The target is a CHAP domain-containing protein from Pseudomonadota.

Target sequence: MVNVDEFADELRANAGKISQRQCATYVRKALAAGGANTDAHPAEAKNYGSLLARNGYSIVPIDEPERFIPKKGDIVVFQPAKGGNKAGHIQGYDGKNWVSDFVQTGFWPGPVYRRERPSYVVYRP

Starting nanobody, numbered sequentially along the chain: QVQLQESGGGLVQAGGSLRLSCAASGSISSFLAVGWYRQAPGKQREFVAISVYGQPAYAGSVKGRFTISRDNAKNTVYLQMNSLEPEDTAVYYCNVYDRTRQYWGQGTQVTVSA

Structure prediction before any mutation:
Amino acid sequence: MVNVDEFADELRANAGKISQRQCATYVRKALAAGGANTDAHPAEAKNYGSLLARNGYSIVPIDEPERFIPKKGDIVVFQPAKGGNKAGHIQGYDGKNWVSDFVQTGFWPGPVYRRERPSYVVYRP
Amino acid sequence: QVQLQESGGGLVQAGGSLRLSCAASGSISSFLAVGWYRQAPGKQREFVAISVYGQPAYAGSVKGRFTISRDNAKNTVYLQMNSLEPEDTAVYYCNVYDRTRQYWGQGTQVTVSA
Repeated sequence: MVNVDEFADELRANAGKISQRQCATYVRKALAAGGANTDAHPAEAKNYGSLLARNGYSIVPIDEPERFIPKKGDIVVFQPAKGGNKAGHIQGYDGKNWVSDFVQTGFWPGPVYRRERPSYVVYRP
Repeated sequence: QVQLQESGGGLVQAGGSLRLSCAASGSISSFLAVGWYRQAPGKQREFVAISVYGQPAYAGSVKGRFTISRDNAKNTVYLQMNSLEPEDTAVYYCNVYDRTRQYWGQGTQVTVSA
């Protein structure tokens, strides 16, 4: 299935310091580096659940993200936050940090998401 | 606590169709995802279909032949299986997710004869 070490290494290697509004592209490239089939991928991050499911990811139910203990290779797909990007957001866990097109400080990709707490689903390879 | 009960499995000839049903003991409109998995003898359980936030996705081997749907009024998830092949023979399990838990059905046997 997906090689979580290759996924995490690619994700970490490419991440910038700040968001470039390209989270889906960066996570998709890391998925491909880990061996995922990314053909016919969705355009927007919020729709990536289908791509993850067909690559063998399972949903991980959680109730409190602040207490969630992620594992390397975990992916979170967010629906759009009010006042945020309509495409939603996607991030992967590299073993130390949640990473998208940038290295995040926590589970929520920024203050808009932390305040609005939009729906999300956690996937595990 | 949600309980799931599958039905609709059975024996069918290749090229035939079946519709699997998965009745939930609660409102399925609150679930983030509903799905179907299958396990053939001697193989690992594999993904068949899922609907996450109402967006369906299918395994490549069933895309175009299988359709997942739900009827919120009946609290039921469906898998319509068309153009069945012997390789589709398996026990089929339904699965639902809420924010804190996932639930599995008991499985229903589907057997496709040549």

All structures and binding effects here are predicted by computation rather than measured in a laboratory.

## Step 1: Position 55

Does Gln55Asn give the binder better affinity than the starting design, our first incumbent? No, predicted affinity is poorer. Gln55, in CDR2, rests against target Asn47, while the variant has no reliable binding pose. Asparagine keeps the amide but is one carbon shorter, so it may not reach as well.

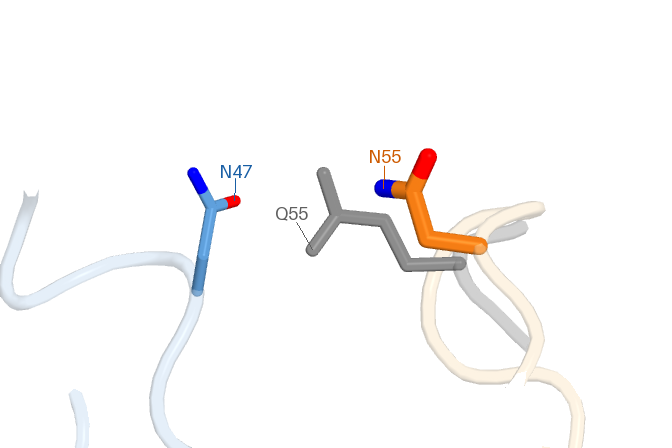
Gln55Asn laid onto the earlier pose near target Asn47, with the old side chain gray, the new one orange and the target blue. Each close-up shows one of several predicted models, with close polar atoms joined by dashes; only those that persist from model to model count as bonds in the text.

## Step 2: Position 53

Is Tyr53Arg a gain-of-affinity mutation? No, it reduces predicted affinity. Tyr53, in CDR2, lies against target Gln79, Ser119 and Val121 and hydrogen-bonds to the backbone of target Tyr120. With arginine, the binder's placement becomes uncertain. A flexible, charged chain probably substitutes poorly for the flat ring.

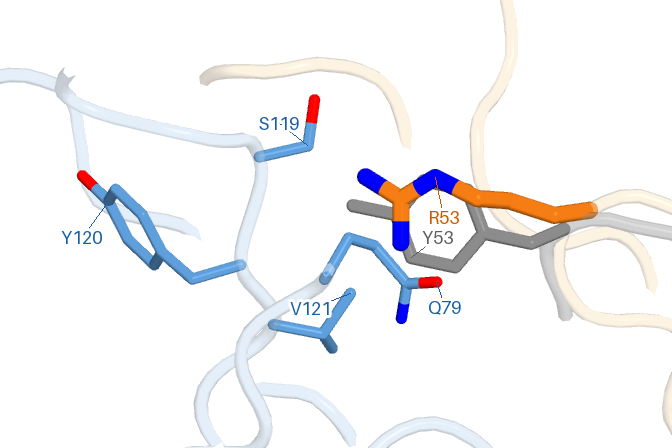
Tyr53Arg laid onto the earlier pose, with target Gln79, Ser119, Tyr120 and Val121.

## Step 3: Position 55

With Gln55Ile, is binding tightened or loosened? Greatly tightened, the prediction says, and this variant becomes the incumbent. Ile55 keeps the contact with target Asn47 and adds a backbone hydrogen bond to target Ser50. Binder Ile50 also gains contact with target Ala53, and binder Thr100 with target Ile62. The branched, nonpolar side chain may seat the loop better.

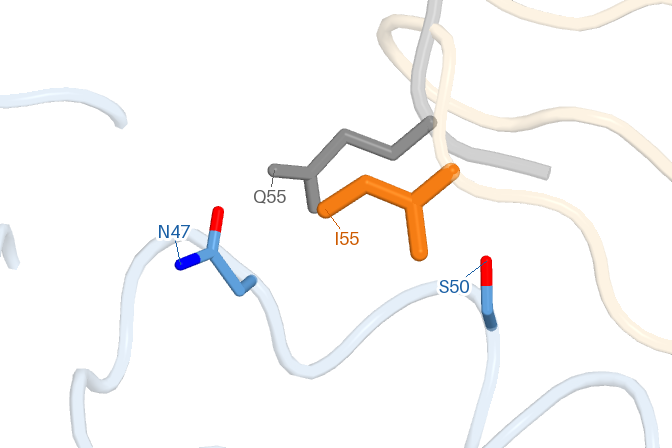
Gln55Ile beside target Asn47 and Ser50.

## Step 4: Position 28

Would Ile28Val tighten or loosen the predicted grip? Neither, likely, so the incumbent stays. Neither side chain at this CDR1 position touches the target consistently. Elsewhere, binder Arg99 gains hydrogen bonds to target Ile62 and Tyr120, while binder Thr100 loses target Ile62, with no clear net effect.

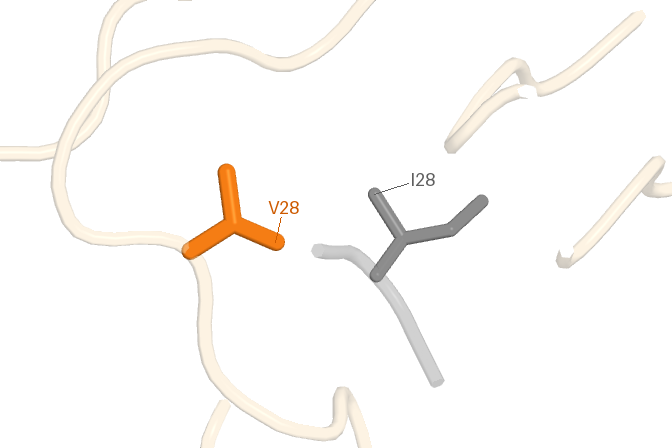
Ile28Val, with the old binder laid onto the new pose and no target residue near enough to draw.

## Step 5: Position 56

Does Pro56Gly give better affinity than the incumbent has? No, computed affinity is poorer. Both residues merely graze target Ser50, so contacts do not explain the loss. Proline restricts the backbone and glycine frees it, which suggests that CDR2 benefits from being held in shape.

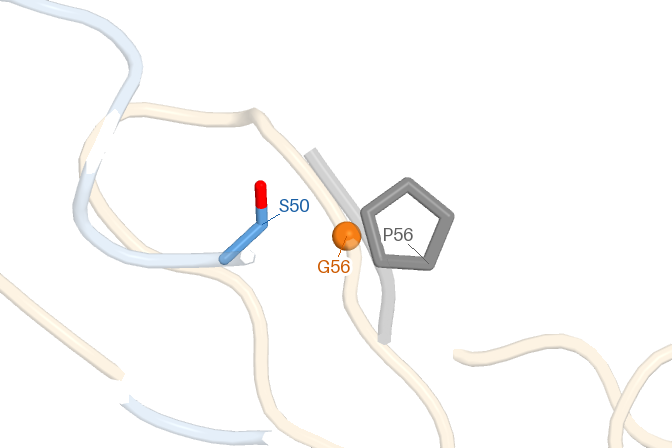
Pro56Gly near target Ser50.

## Step 6: Position 52

Is Val52Gly a gain-of-affinity mutation? No, it sharply reduces predicted affinity. Val52, in CDR2, sits against Gly49 in a target helix, and the variant yields no dependable pose. Target glycine offers no side chain, so the binder probably needs to supply the bulk that fills this space.

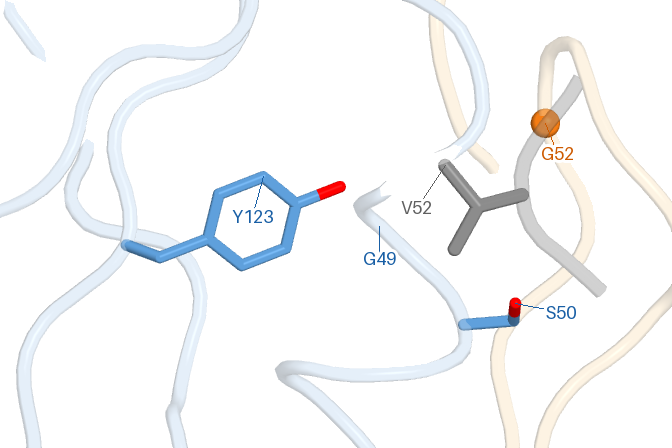
Val52Gly with target Gly49, Ser50 and Tyr123.

## Step 7: Position 55

With Ile55Phe, is binding tightened or loosened? Loosened, by the look of the model. Phenylalanine retains both the packing against target Asn47 and the backbone hydrogen bond to target Ser50. The contacts leave the loss unexplained, though a broad ring may fit less comfortably than isoleucine.

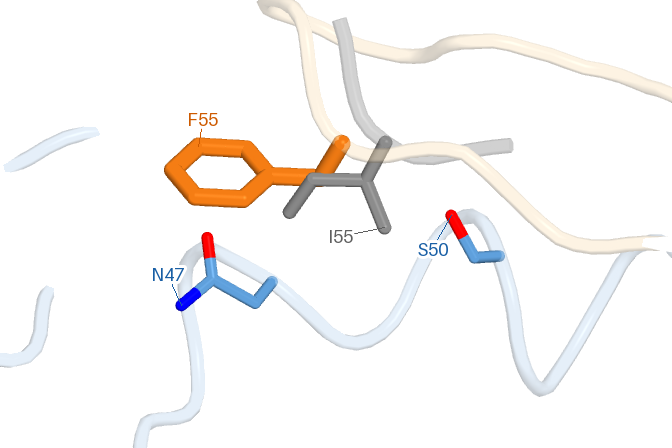
Ile55Phe beside target Asn47 and Ser50.

## Step 8: Position 56

Would Pro56Tyr tighten or loosen the grip? It is predicted to loosen it greatly. Proline only brushes target Ser50, yet with tyrosine no convincing pose emerges. Since both a smaller and a larger residue do worse, proline's backbone constraint probably matters, and tyrosine may add crowding.

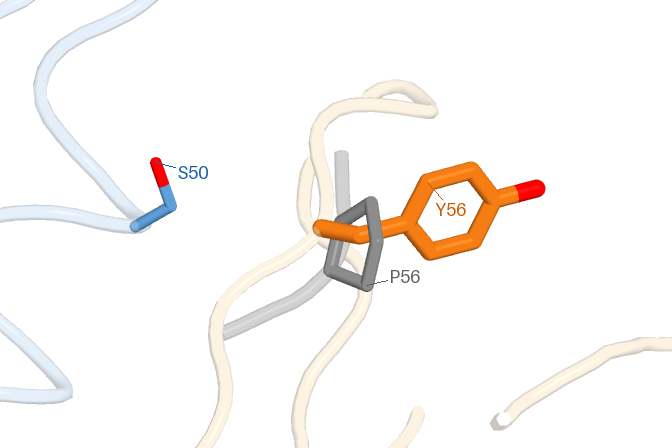
Pro56Tyr near target Ser50.

## Step 9: Position 52

Does Val52Tyr give better affinity than the incumbent has? No, modelled affinity is far poorer. Tyrosine reaches beyond target Gly49 to Asn47, Ser50, Val77, Val121 and Tyr123, and binder Ile50 picks up target Ser50. However, binder Tyr53 loses target Val121, and binder Thr100 loses target Ile62 and Asp63. The large ring seems to make its contacts by displacing others.

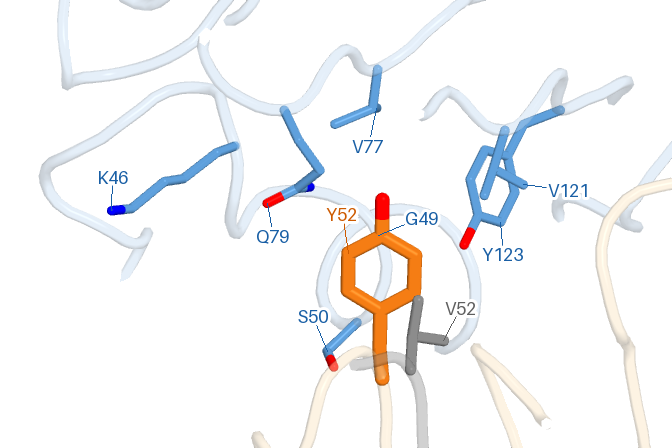
Val52Tyr among target Lys46, Gly49, Ser50, Val77, Gln79, Val121 and Tyr123.

## Step 10: Positions 28, 34 and 52

Is Ile28Val + Val34Met + Val52Ile a gain-of-affinity combination? Yes, predicted affinity improves, and all three mutations enter the incumbent. Ile52 keeps target Gly49 and extends to target Tyr123, while CDR1 positions 28 and 34 make no lasting target contact. The gain comes despite losing Ile55's backbone bond to target Ser50, binder Ile50's contact with target Ala53 and binder Thr100's with target Asp63.

Isoleucine's extra carbon may fill space without tyrosine's crowding. Still, only Ile28Val has been tried alone, to little effect, so no single mutation can take the credit.

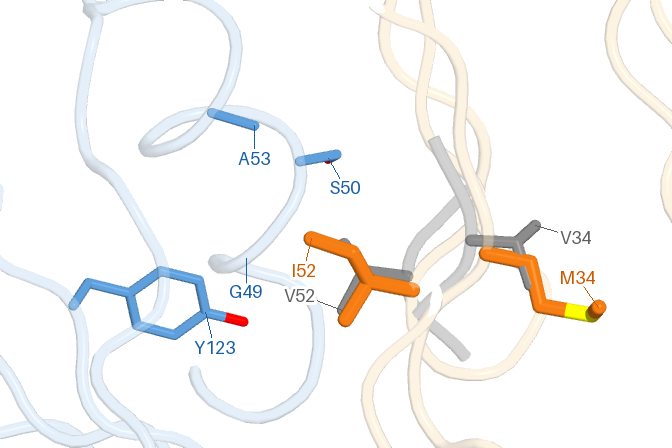
Val52Ile and Val34Met, with target Gly49, Ser50, Ala53 and Tyr123.

## Step 11: Position 53

With Tyr53Asp, is binding tightened or loosened? Much loosened, according to the prediction. In the incumbent, Tyr53 packs against target Gln79, Ser119 and Val121 and hydrogen-bonds to that serine. The aspartate variant has no trustworthy pose. Both charges have now done worse here, pointing to a need for the uncharged ring.

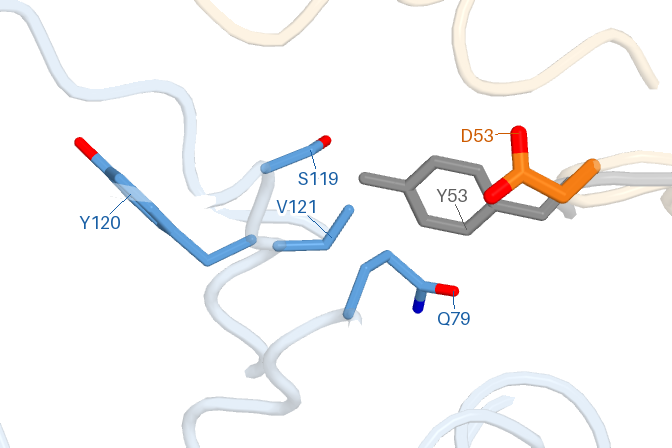
Tyr53Asp laid onto the earlier pose, with target Gln79, Ser119, Tyr120 and Val121.

## Step 12: Positions 52, 53 and 57

Would Ile52Trp + Tyr53His + Ala57His tighten or loosen the grip? Loosen it severely, in the model. The original CDR2 residues cover target Gly49 and Tyr123 (Ile52), Gln79, Ser119 and Val121 (Tyr53), and Ser50 (Ala57). The variant cannot be placed with confidence. Tryptophan may crowd position 52, as tyrosine seems to, but the three effects cannot be separated.

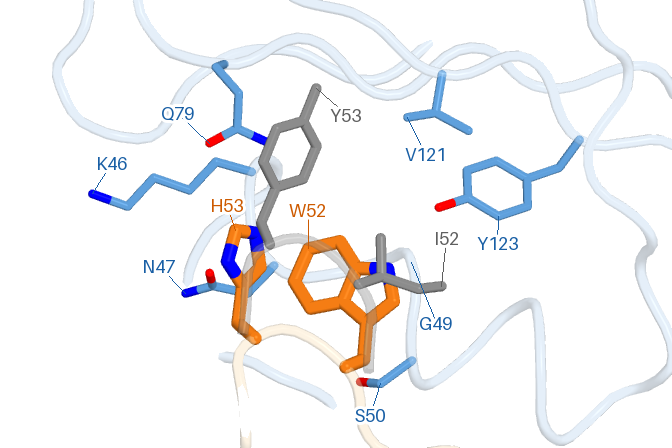
Ile52Trp and Tyr53His, with target Lys46, Asn47, Gly49, Ser50, Gln79, Val121 and Tyr123.

## Step 13: Position 102

Does Gln102Asp give better affinity than the incumbent has? No, expected affinity is far poorer. Gln102, in CDR3, hydrogen-bonds to the backbone of target Ile59 and leans on target Pro61. Aspartate leaves the pose unresolved. It is shorter, negatively charged and has no side-chain hydrogen to donate, any of which could matter beside this target loop.

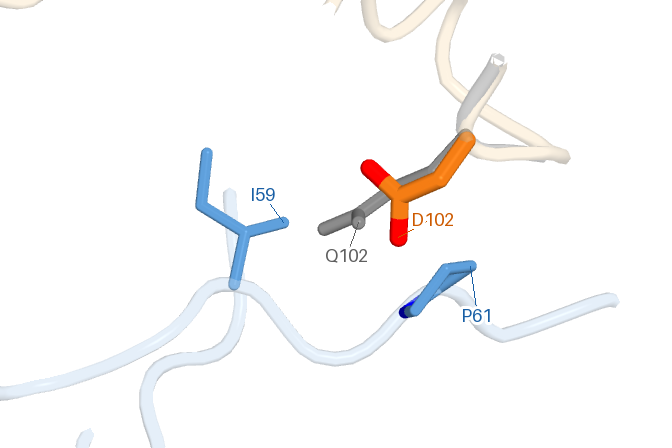
Gln102Asp laid onto the earlier pose, with target Ile59 and Pro61.

## Step 14: Position 99

Is Arg99Met a gain-of-affinity mutation? No, predicted affinity is about unchanged, and the incumbent keeps arginine. Here Arg99, in CDR3, only skims target Pro61, Ile62, Asp63 and Tyr120. Methionine packs against target Ser119, and binder Ile55 regains its backbone bond to target Ser50. The positive charge appears dispensable in this design.

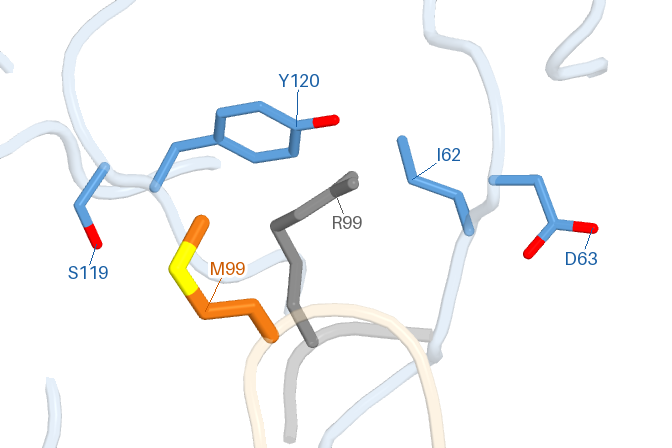
Arg99Met with target Ile62, Asp63, Ser119 and Tyr120.

## Step 15: Position 53

With Tyr53Arg, now made in the current incumbent, is binding tightened or loosened? Strongly loosened, by the look of the model. Tyrosine's packing on target Gln79, Ser119 and Val121, and its hydrogen bond to that serine, give way to an uncertain pose. The mutations adopted since step 2 apparently do not relieve the need for the ring.

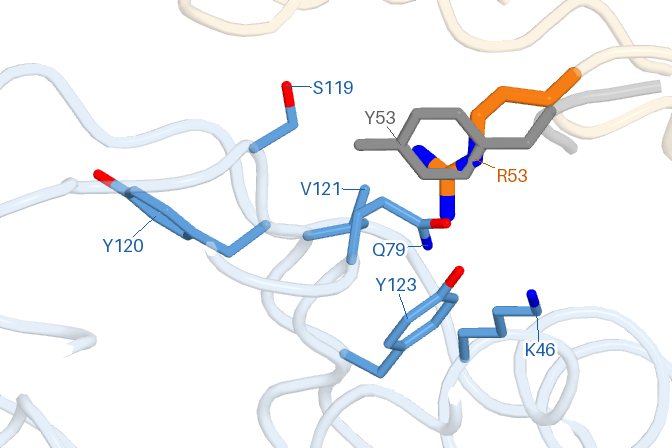
Tyr53Arg with target Lys46, Gln79, Ser119, Tyr120, Val121 and Tyr123.

## Step 16: Position 98

Would Asp98Met tighten or loosen the grip? It is predicted to tighten it, and the mutation joins the incumbent. Neither residue at this CDR3 position holds steady contact with the target, but binder Leu32, in CDR1, now meets target Val121. The benefit is probably indirect, with removal of the charge or added nonpolar bulk helping neighboring loops settle.

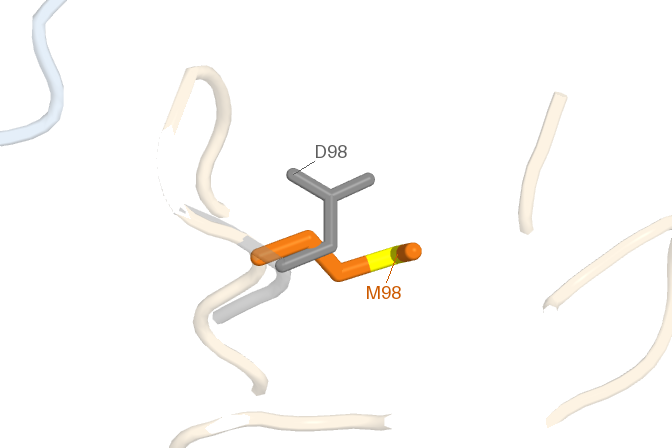
Asp98Met, with no target residue near enough to draw.

## Step 17: Positions 55, 97 and 99

Does Ile55Leu + Tyr97Asp + Arg99Thr give better affinity than the incumbent has? No, computed affinity is far poorer, and the variant is not kept. In the incumbent, Ile55 engages target Asn47 and Ser50, and Tyr97 in CDR3 covers target Ile59. Binder Arg99 now hydrogen-bonds to the backbone of target Ile62 and Asp63, and both bonds to and packs against target Tyr120.

The variant has no credible pose. Putting a charge beside nonpolar target Ile59 is a plausible cause, but none of these mutations is tested alone.

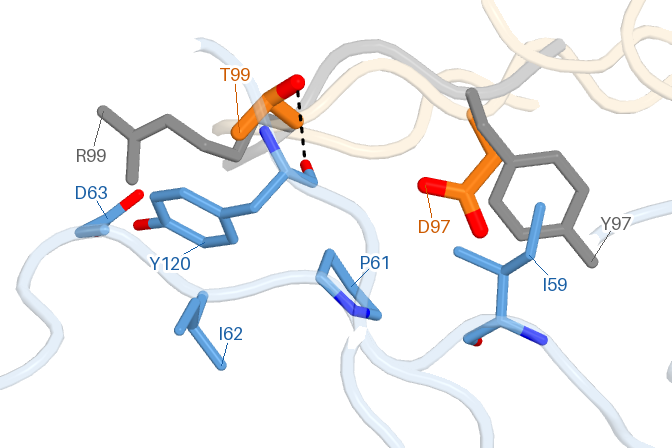
Arg99Thr and Tyr97Asp, with target Ile59, Pro61, Ile62, Asp63 and Tyr120.

## What the target wants

The best design is the incumbent from step 16, carrying Ile28Val + Val34Met + Val52Ile + Gln55Ile + Asp98Met. It is predicted to bind far better than the starting nanobody, with a confidently modelled interface.

Final sequence: QVQLQESGGGLVQAGGSLRLSCAASGSVSSFLAMGWYRQAPGKQREFVAISIYGIPAYAGSVKGRFTISRDNAKNTVYLQMNSLEPEDTAVYYCNVYMRTRQYWGQGTQVTVSA

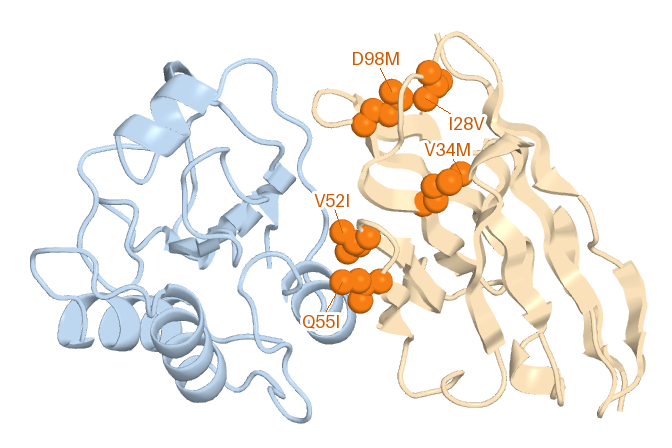
The whole final complex, with the target pale blue, the binder pale orange and side chains that differ from the start as orange spheres.

In CDR2, the predictions favor a medium, branched, nonpolar residue at binder position 52, against target Gly49 and Tyr123. They favor tyrosine at 53, against target Gln79, Ser119 and Val121, isoleucine at 55, against target Asn47 and Ser50, and a loop-stiffening proline at 56.

In CDR3, they favor glutamine over aspartate at 102, beside target Pro61, and methionine over aspartate at 98, away from direct contact. Binder Arg99 bonds to the target's Ile62–Asp63 backbone and Tyr120, although methionine does about as well in an earlier design.

The remaining contacts come from binder Leu32 on target Val121, framework Phe47 on target Ala53, Ala57 on target Ser50, Tyr97 on target Ile59 and Thr100 on target Ile62. None of these binder positions is varied alone, so their preferences remain open.

The predictions argue against glycine or a large ring at binder position 52, either charge at 53, asparagine or phenylalanine at 55, and replacing Pro56. They favor side chains that fit the available space over larger ones that simply touch more of the target.